Recognition of an endonuclease by a nanobody

An arginine on a helix of the target endonuclease, one turn from a glutamate, gives this site a charged landmark. Nearby lie a tyrosine-bearing helix and a loop containing histidine and proline. Every structure and binding outcome here is computed, and none has been measured.

Target sequence: MRFFCLHMHSLELCETLYAEFGPQHWWPGETPFEIIVGAVLTQNTAWSNVENAIANLKRARLLTPTKLARAPLSKIRAAIKPSGYYNQKALRIKKIAQYLAKNYGDDLTRFLSQPVCSLRHEVESWKGVGPETRDSILLYAAQKPVFVIDAYTVRVAGRMGMTDKRAYRELQAFFESSLPKNPRLFNEFHALLVHLGKNYCRKTKPLCASCPVKTRCRRRIRR

Starting nanobody: EVQLVESGGRLVRTGGSLRLSCAASGFTLGDYDMGWFRQAPGKEREVVAAIRSVGGLTWHADFVKGRFTISRDNAKNTVYLQMNSLKPEDTAVYYCAALTDYRKSGSEEAYGYWGQGTQVTVSS

Here is the predicted structure of the unmutated complex.
């Protein structure tokens, strides 16, 4: 029997994916507020739809807390229509903009520089913001060392046999305890896992033969 | 004052080797993701290699993979590019740069500190 490492260490996986795929430049956004809005808009939709919605909001000059807070709901709905669920999403981003404008204005430095516990508490209070969206805001907009768990993370970690944990908080703790606590590393690794899950470890008909981690993957693929 | 200074560029023959250095001053290089870029005459600047500040992660563009190696020495506040098996198409001005805003799209937009460049010329 060959000596075999039973599961790939998280940092080793990150190294392998980075060497193969390179810098992802994720999450693109000119301002932290754009990233906050994008995190809400990406709920249940493809990123390309979010890009279109953001472009519309920029053309309308609505992408600041005060501008979005003051905009008529109908104007917001029209701009974000490409992202789907636009009635609900328009209300969510308007309410968030009103909250931020009231408490911080358009300069979000004080909001974003809060300790992670305080910032998490505020973001959790926003209706329609679940754990994945919350943690995306904490990581990508505020640069806090909080690892984001999404469907790609769950699928890749499970299929590779990295851990038996499936619950959001348990899987988040697994990654956070097995990596240096650095938001830029968490940022890049999450983006690399999304790339892997989209292009190789697909939900259906995964491309295991060409997968860059095939030699270290346990292929725990379920039908 | 933040400064990056490339050195080591020179004329070499096809198949030769060269090591570029990029010394940082005014900031701690080890806190930043670093990249090497190149620009040939009449062409757009392109990313050649990248190294992360954390985790020891490196990446190389496909057109240099297996020939070039990025590395860093944080004690010397310096990043390197080892260039082997050089080809005439590697002729360019080589720049090092520090990543300052990972939220921006596009390689060049994310990098806020740049060196002045060092010329590498590969003769047939």
């Amino acid at each position: 029997m060959r000596f075999f490492c039973l599961h790939m260490h998280s940092l080793e996986l990150c190294e392998t994916l980075y060497a193969e795929f390179g810098p992802q430049h994720w999450w693109p956004g000119e301002t932290p507020f754009e990233i906050i809005v994008g995190a809400v808009l990406t709920q249940n939709t493809a990123w390309s739809n979010v890009e279109n919605a953001i472009a519309n909001l920029k053309r309308a000059r609505l992408l600041t807390p005060t501008k979005l807070a003051r905009a008529p709901l109908s104007k917001i709905r029209a701009a974000i229509k490409p992202s789907g669920y636009y009635n609900q999403k328009a209300l969510r981003i308007k309410k968030i903009a009103q909250y931020l404008a009231k408490n911080y204005g358009d300069d979000l430095t004080r909001f974003l520089s809060q300790p992670v516990c305080s910032l998490r508490h505020e973001v959790e209070s926003w209706k329609g913001v679940g754990p994945e969206t919350r943690d995306s805001i904490l990581l990508y907009a505020a640069q806090k060392p909080v690892f984001v768990i999404d469907a790609y993370t769950v699928r890749v970690a499970g299929r590779m046999g990295m851990t038996d944990k499936r619950a959001y908080r348990e899987l988040q703790a697994f990654f956070e305890s097995s990596l240096p606590k650095n938001p830029r590393l968490f940022n890049e690794f999450h983006a690399l896992l999304v790339h892997l899950g989209k292009n190789y470890c697909r939900k259906t008909k995964p491309l295991c033969a060409s997968c860059p981690v095939k030699t270290r993957c346990r292929r725990r693929i379920r039908r | 004052e933040v400064q990056l200074v490339e050195s080591g560029g020179r004329l070499v023959r096809t198949g030769g080797s060269l090591r570029l250095s990029c010394a940082a001053s005014g900031f701690t290089l080890g806190d930043y993701d670093m990249g090497w870029f190149r620009q040939a005459p009449g062409k757009e600047r392109e990313v050649v290699a990248a190294i992360r500040s954390v985790g020891g992660l490196t990446w190389h563009a496909d057109f240099v993979k297996g020939r070039f190696t990025i590395s860093r020495d944080n004690a010397k506040n310096t990043v390197y590019l080892q260039m082997n098996s050089l080809k005439p198409e590697d002729t360019a001005v080589y720049y090092c740069a520090a990543l300052t805003d990972y939220r921006k799209s596009g390689s060049e937009e994310a990098y806020g500190y740049w060196g002045q460049g060092t010329q590498v010329t590969v003769s047939s």

Numbering runs sequentially along each chain, without an antibody scheme. Each mutant is made from and compared with the baseline, the best design so far.

The first mutant carries G55R in CDR2 and A110V in CDR3. Binder Gly55 grazes target Leu11 and Glu15, and binder Ala110 just reaches target His25. Predicted affinity is far lower, and both replacements are dropped. No reliable binding arrangement emerges, so crowding by the larger side chains is only a possible explanation.

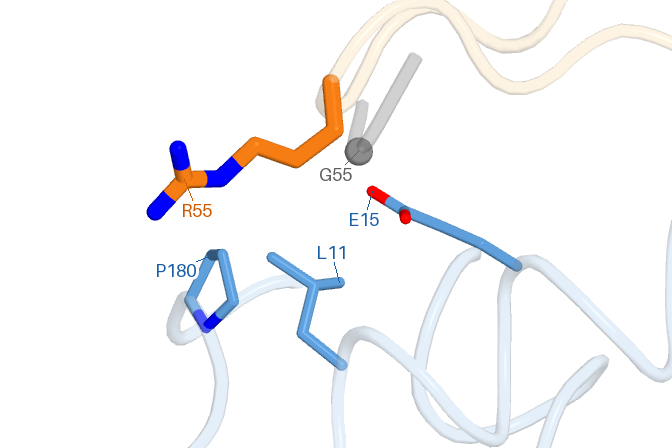
G55R near target Leu11, Glu15 and Pro180, with the old side chain gray, the new one orange and target residues blue. The close-ups each come from a single predicted structure, whose polar contacts are dashed; the description keeps to bonds found in a majority of the models.

D33Q, V54H, R103K and K104Y come together. Binder Val54 rests on target Pro180 and Asn182, while binder Arg103 lies against target Pro32 and Ile35 and shares a backbone hydrogen bond with Gly29. Binder Asp33 brushes target Arg184, and binder Lys104 brushes target His25 and Gly29. The modelled interaction gets much weaker, and the baseline stands. The nanobody cannot be placed with confidence, leaving the responsible replacement unknown.

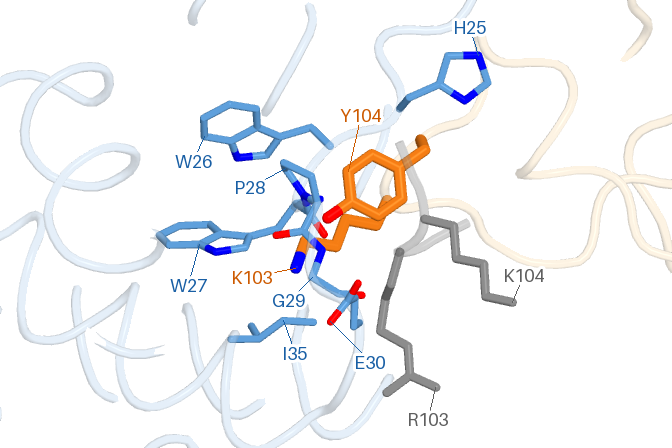
R103K and K104Y overlaid on the baseline pose, with target His25 through Glu30 and Ile35.

Another mutant combines T58F, R103Y and S107R. Binder Arg103 holds the contacts just described, whereas Thr58 only skirts target Tyr18 and Ala19, and binder Ser107 skirts target His25. The set is predicted to stabilize the complex and becomes the baseline. The new Tyr103 covers target Pro32, Ile35 and Ala141 and hydrogen-bonds to the Ala141 backbone. Binder Arg107 forms a salt bridge with target Glu30. A ring with a polar tip plausibly suits this nonpolar patch, though the charge pair may matter as much.

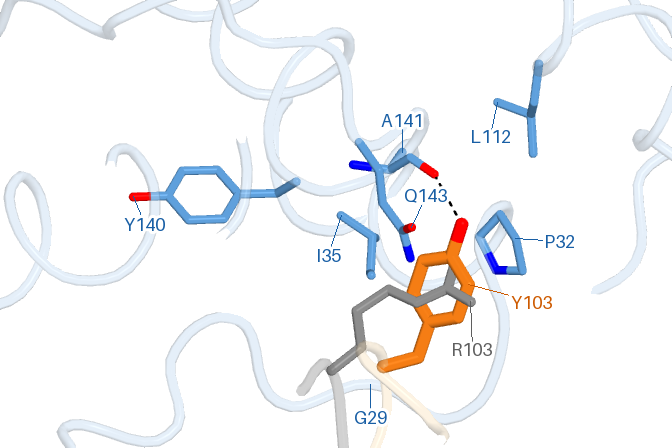
R103Y among target Gly29, Pro32, Ile35, Ala141 and Gln143.

D33H, T100V, Y103L and S105K follow. Binder Tyr103 occupies that patch, and Ser105 has a backbone hydrogen bond with target His25. Binder Asp33 lightly meets target Arg184, while binder Thr100 has no lasting partner. This mutant scores far below the baseline and is set aside. It has no dependable pose. Losing the tyrosine ring and hydroxyl could contribute, but that loss is not tested alone.

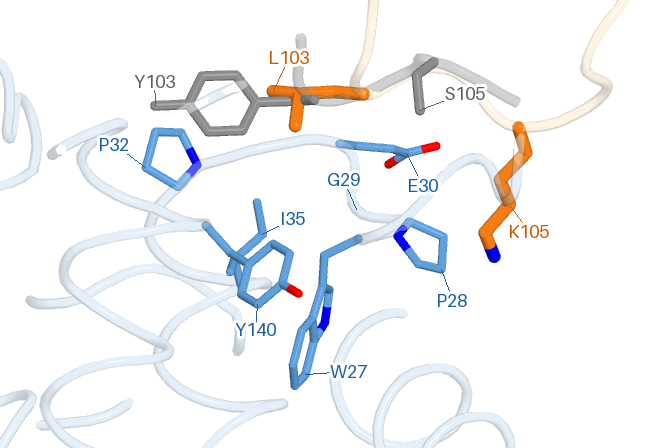
Y103L and S105K with target Trp27 through Glu30, Pro32 and Ile35.

The next mutant pairs R52M with S105K. Binder Arg52 lies against target Tyr18, forms a salt bridge with Glu188 and bonds to the Arg184 backbone; binder Ser105 has its link to target His25. Predicted affinity is higher, and both replacements are kept. Met52 fits against target Tyr18, Arg184 and Glu188 without the polar bonds. Binder Lys105 lies along target His25 and Trp26, hydrogen-bonding to the Trp26 backbone and to Asn187. Flexible nonpolar packing may suffice at position 52, or the lysine may outweigh a loss there.

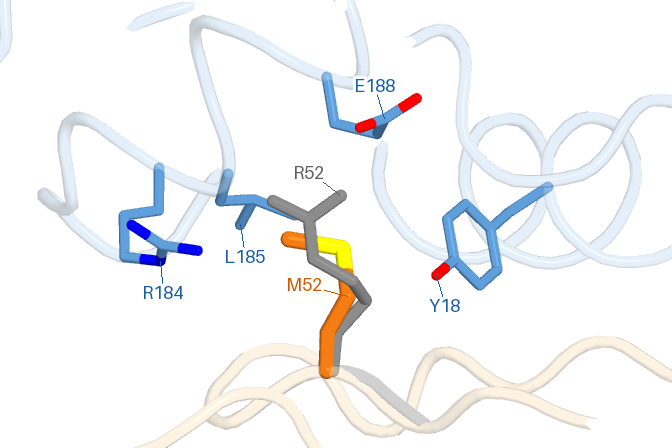
R52M beside target Tyr18, Arg184, Leu185 and Glu188.

M52Y and K105S alter the same binder positions, where methionine meets target Tyr18, Arg184 and Glu188, and lysine engages target His25, Trp26 and Asn187. The result is expected to be a much weaker binder, so the baseline is unchanged. Tyr52 adds hydrogen bonds to target Glu188 and the Arg184 backbone, but binder Ser105 scarcely reaches the target, and binder Tyr102 loses target Gln143 and Asn187. The new bonds apparently fail to offset lost CDR3 contacts or the cost of accommodating a rigid ring.

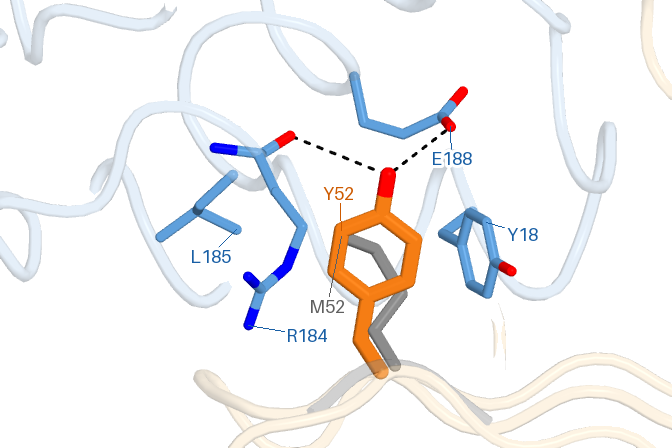
M52Y beside target Tyr18, Arg184, Leu185 and Glu188.

A50Q, G56H, L57W and G106E all add bulk. Binder Leu57 nestles among target Cys14, Glu15, Tyr18 and Leu185, while Ala50, Gly56 and Gly106 of the binder make only glancing contacts. The combination is predicted to destabilize the complex greatly and is discarded. Trp57 extends to target Leu11 and binder Gln50 meets target Pro23, but neither glycine replacement finds a steady partner. Binder Lys65 loses a hydrogen bond to target Ala19, and binder Tyr103 loses its packing against target Ala141. The glycines may permit loop shapes that larger residues resist.

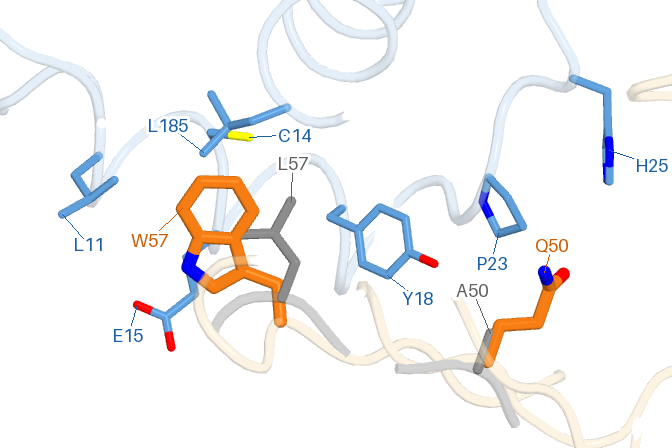
L57W and A50Q with target Leu11, Cys14, Glu15, Tyr18, Pro23 and Leu185.

G55W and L57Y replace the binder glycine bordering target Leu11 and Glu15 and the leucine seated among target Cys14, Glu15, Tyr18 and Leu185. The modelled interaction gets weaker, and neither is retained. Trp55 covers target Pro180, Asn182 and Leu185, while binder Tyr57 bonds to the backbone of target Leu11. However, binder Val54 loses target Asn182 and Leu185, suggesting that the tryptophan largely displaces existing packing.

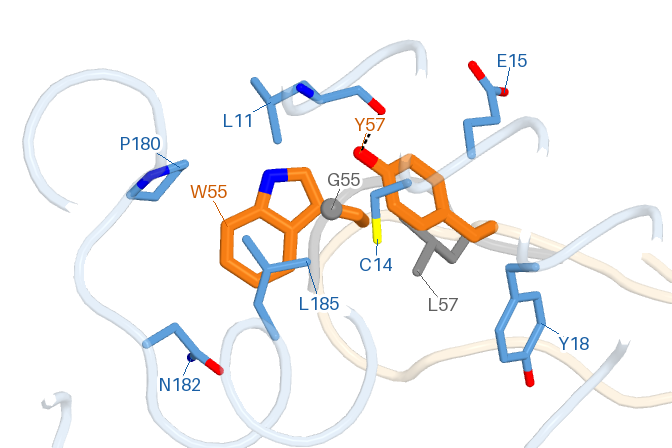
L57Y and G55W with target Leu11, Tyr18, Pro180, Asn182 and Leu185.

In the mutant with M52Y, V54N, F58W and K104N, two well-engaged binder residues change: Met52, against target Tyr18, Arg184 and Glu188, and Val54, against target Asn182 and Leu185. Binder Phe58 and Lys104 are peripheral. Predicted affinity is much lower, and the baseline holds. There is no trustworthy pose to interpret, although tyrosine at 52 again accompanies a large loss.

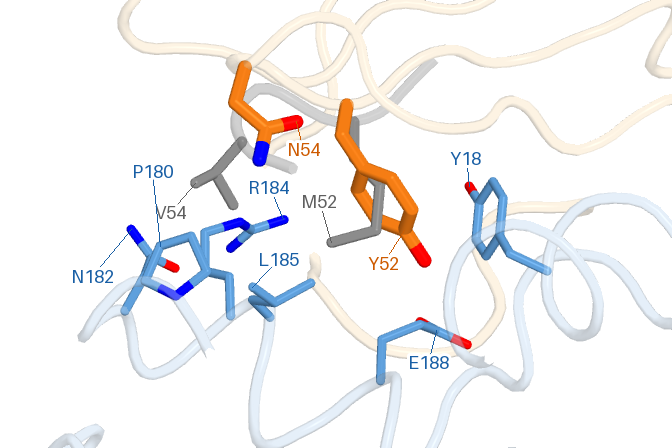
M52Y and V54N overlaid on the baseline pose, with target Tyr18, Asn182, Leu185 and Glu188.

V54N is next joined by G56H and F58H. Binder Val54 sits on target Asn182 and Leu185; the glycine grazes target Glu15, and the phenylalanine target Tyr18 and Ala19. The mutant scores below the baseline and is not adopted. His56 reaches target Leu11, but binder Asn54 keeps only a faint contact with target Asn182. Binder Met52 and Leu57 lose target Tyr18 and Leu185, respectively. A polar amide probably supports this nonpolar cluster less well than valine.

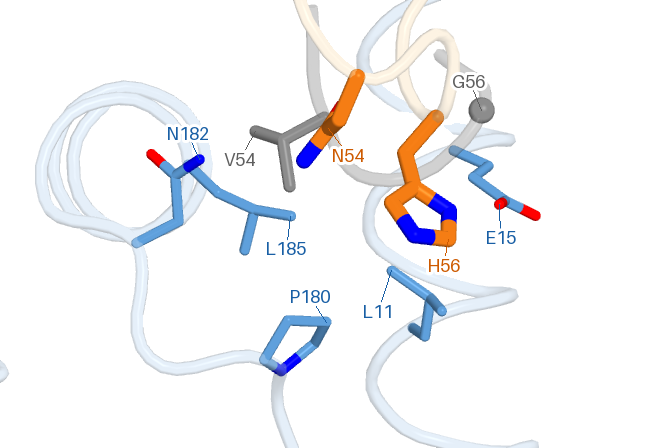
V54N and G56H near target Leu11, Glu15, Asn182 and Leu185.

F58T, L99E, D101K and Y103H mainly concern CDR3. Binder Tyr103 covers target Pro32, Ile35 and Ala141, with hydrogen bonds to Ala141 and Gln143. Binder Phe58 remains peripheral, Asp101 has no steady partner, and Leu99 just reaches target Arg184. The modelled interaction gets stronger, making this the baseline.

The pose shifts. Binder Glu99 forms a salt bridge with target Arg184 and a hydrogen bond with His25, and binder Lys101 meets target Gln143. Binder His103 rests on target His25 and pairs with the Gly29 backbone, while binder Tyr102 now occupies the patch that Tyr103 held. Charge complementarity plausibly helps, even though binder Asp33 approaches the like charge of target Glu188, but no single replacement can be credited.

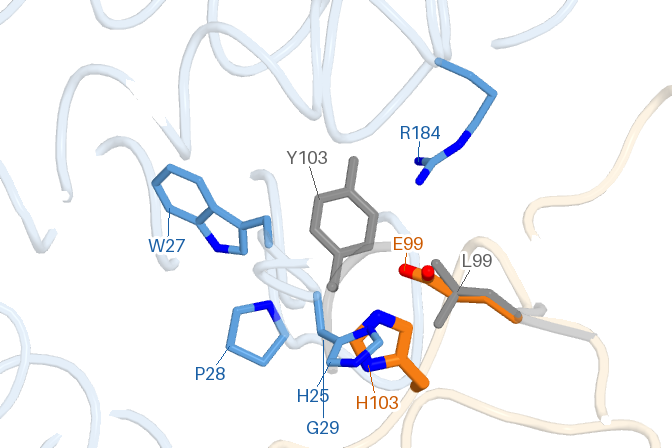
Y103H and L99E, with the old binder overlaid on the new pose, near target His25, Gly29 and Arg184.

K101Q and Y102L come next. Binder Lys101 contacts target Gln143, and binder Tyr102 spans target Glu30, Thr31, Pro32 and Ile35 while bonding to the Ala141 backbone. This mutant is expected to be a weaker binder and is dropped. Gln101 has no stable contact, and Leu102 lies against target Arg184 instead. Vacating the tyrosine's patch is a likely cost, alongside packing lost elsewhere in CDR3.

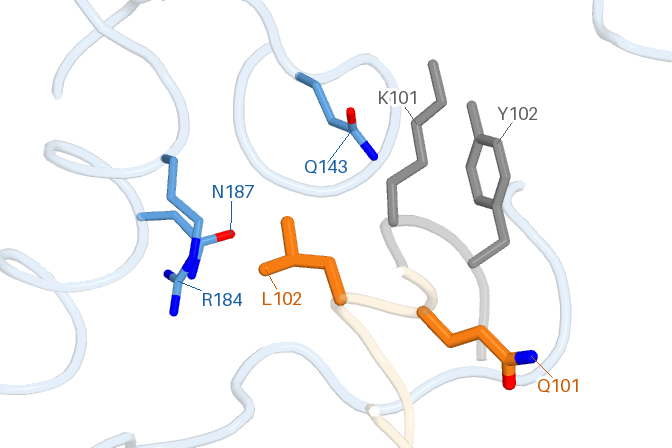
Y102L and K101Q, with the old binder overlaid on the new pose, near target Gln143, Arg184 and Asn187.

K101H and K104H exchange the binder lysines lying against target Gln143 and Glu30, respectively. Predicted affinity is about the same, and the lysines stay. The histidines preserve that packing and add hydrogen bonds to the target's Tyr140 backbone and Glu30. Such bonds may do little more than replace those made with water.

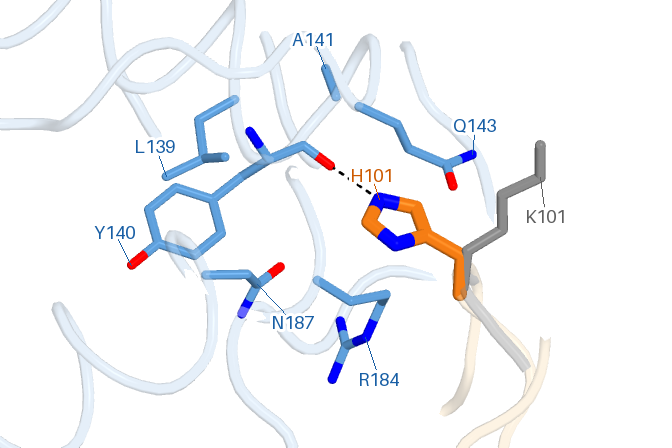
K101H near target Tyr140, Ala141 and Gln143.

S53A and R107A trim binder Ser53, which brushes target Arg184, and binder Arg107, which now lies against target His25. The mutant scores about level with the baseline, which is retained. Ala53 has no steady contact and Ala107 hardly reaches target His25, suggesting that neither original side chain contributes much in this pose.

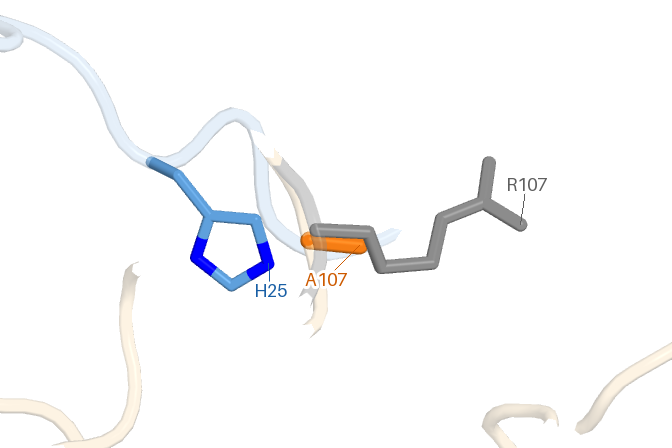
R107A beside target His25.

The best design overall carries R52M, L99E, D101K, R103H, S105K and S107R, with position 58 back at threonine. Its predicted affinity is far higher than that of the start, and its interface is modelled with confidence.

Final nanobody: EVQLVESGGRLVRTGGSLRLSCAASGFTLGDYDMGWFRQAPGKEREVVAAIMSVGGLTWHADFVKGRFTISRDNAKNTVYLQMNSLKPEDTAVYYCAAETKYHKKGREEAYGYWGQGTQVTVSS

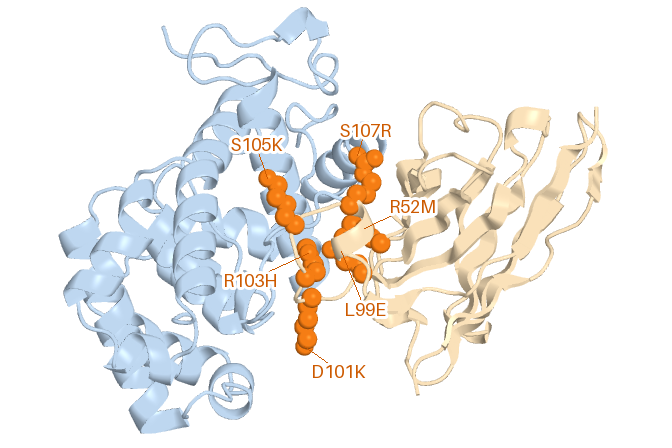
The final complex, with the target pale blue, the binder pale orange and side chains that differ from the start as orange spheres.

The predictions favor nonpolar packing from CDR2. Binder Met52, Val54 and Leu57 supply moderately sized side chains around target Tyr18 and Leu185, while binder Trp59 covers target Tyr18, Ala19, Gly22 and Pro23. Target Arg184 is met by acidic binder residues, Asp33 and Glu99. From CDR3, the predictions favor a tyrosine over target Pro32 and Ile35 that bonds to the Ala141 backbone, a role finally filled by binder Tyr102. Alongside it, binder His103 rests on target His25, and binder Lys105 pairs with target Glu51.

Binder positions 101 and 104 appear to accept histidine, and 53 and 107 alanine. Although the evidence comes from combined replacements, the predictions disfavor tyrosine at 52, polar residues at 54, bulky residues at 55 and 56, aromatic rings at 57, and leucine in place of the patch-covering tyrosine. Added contacts seem to offer little when they displace packing that is already in place.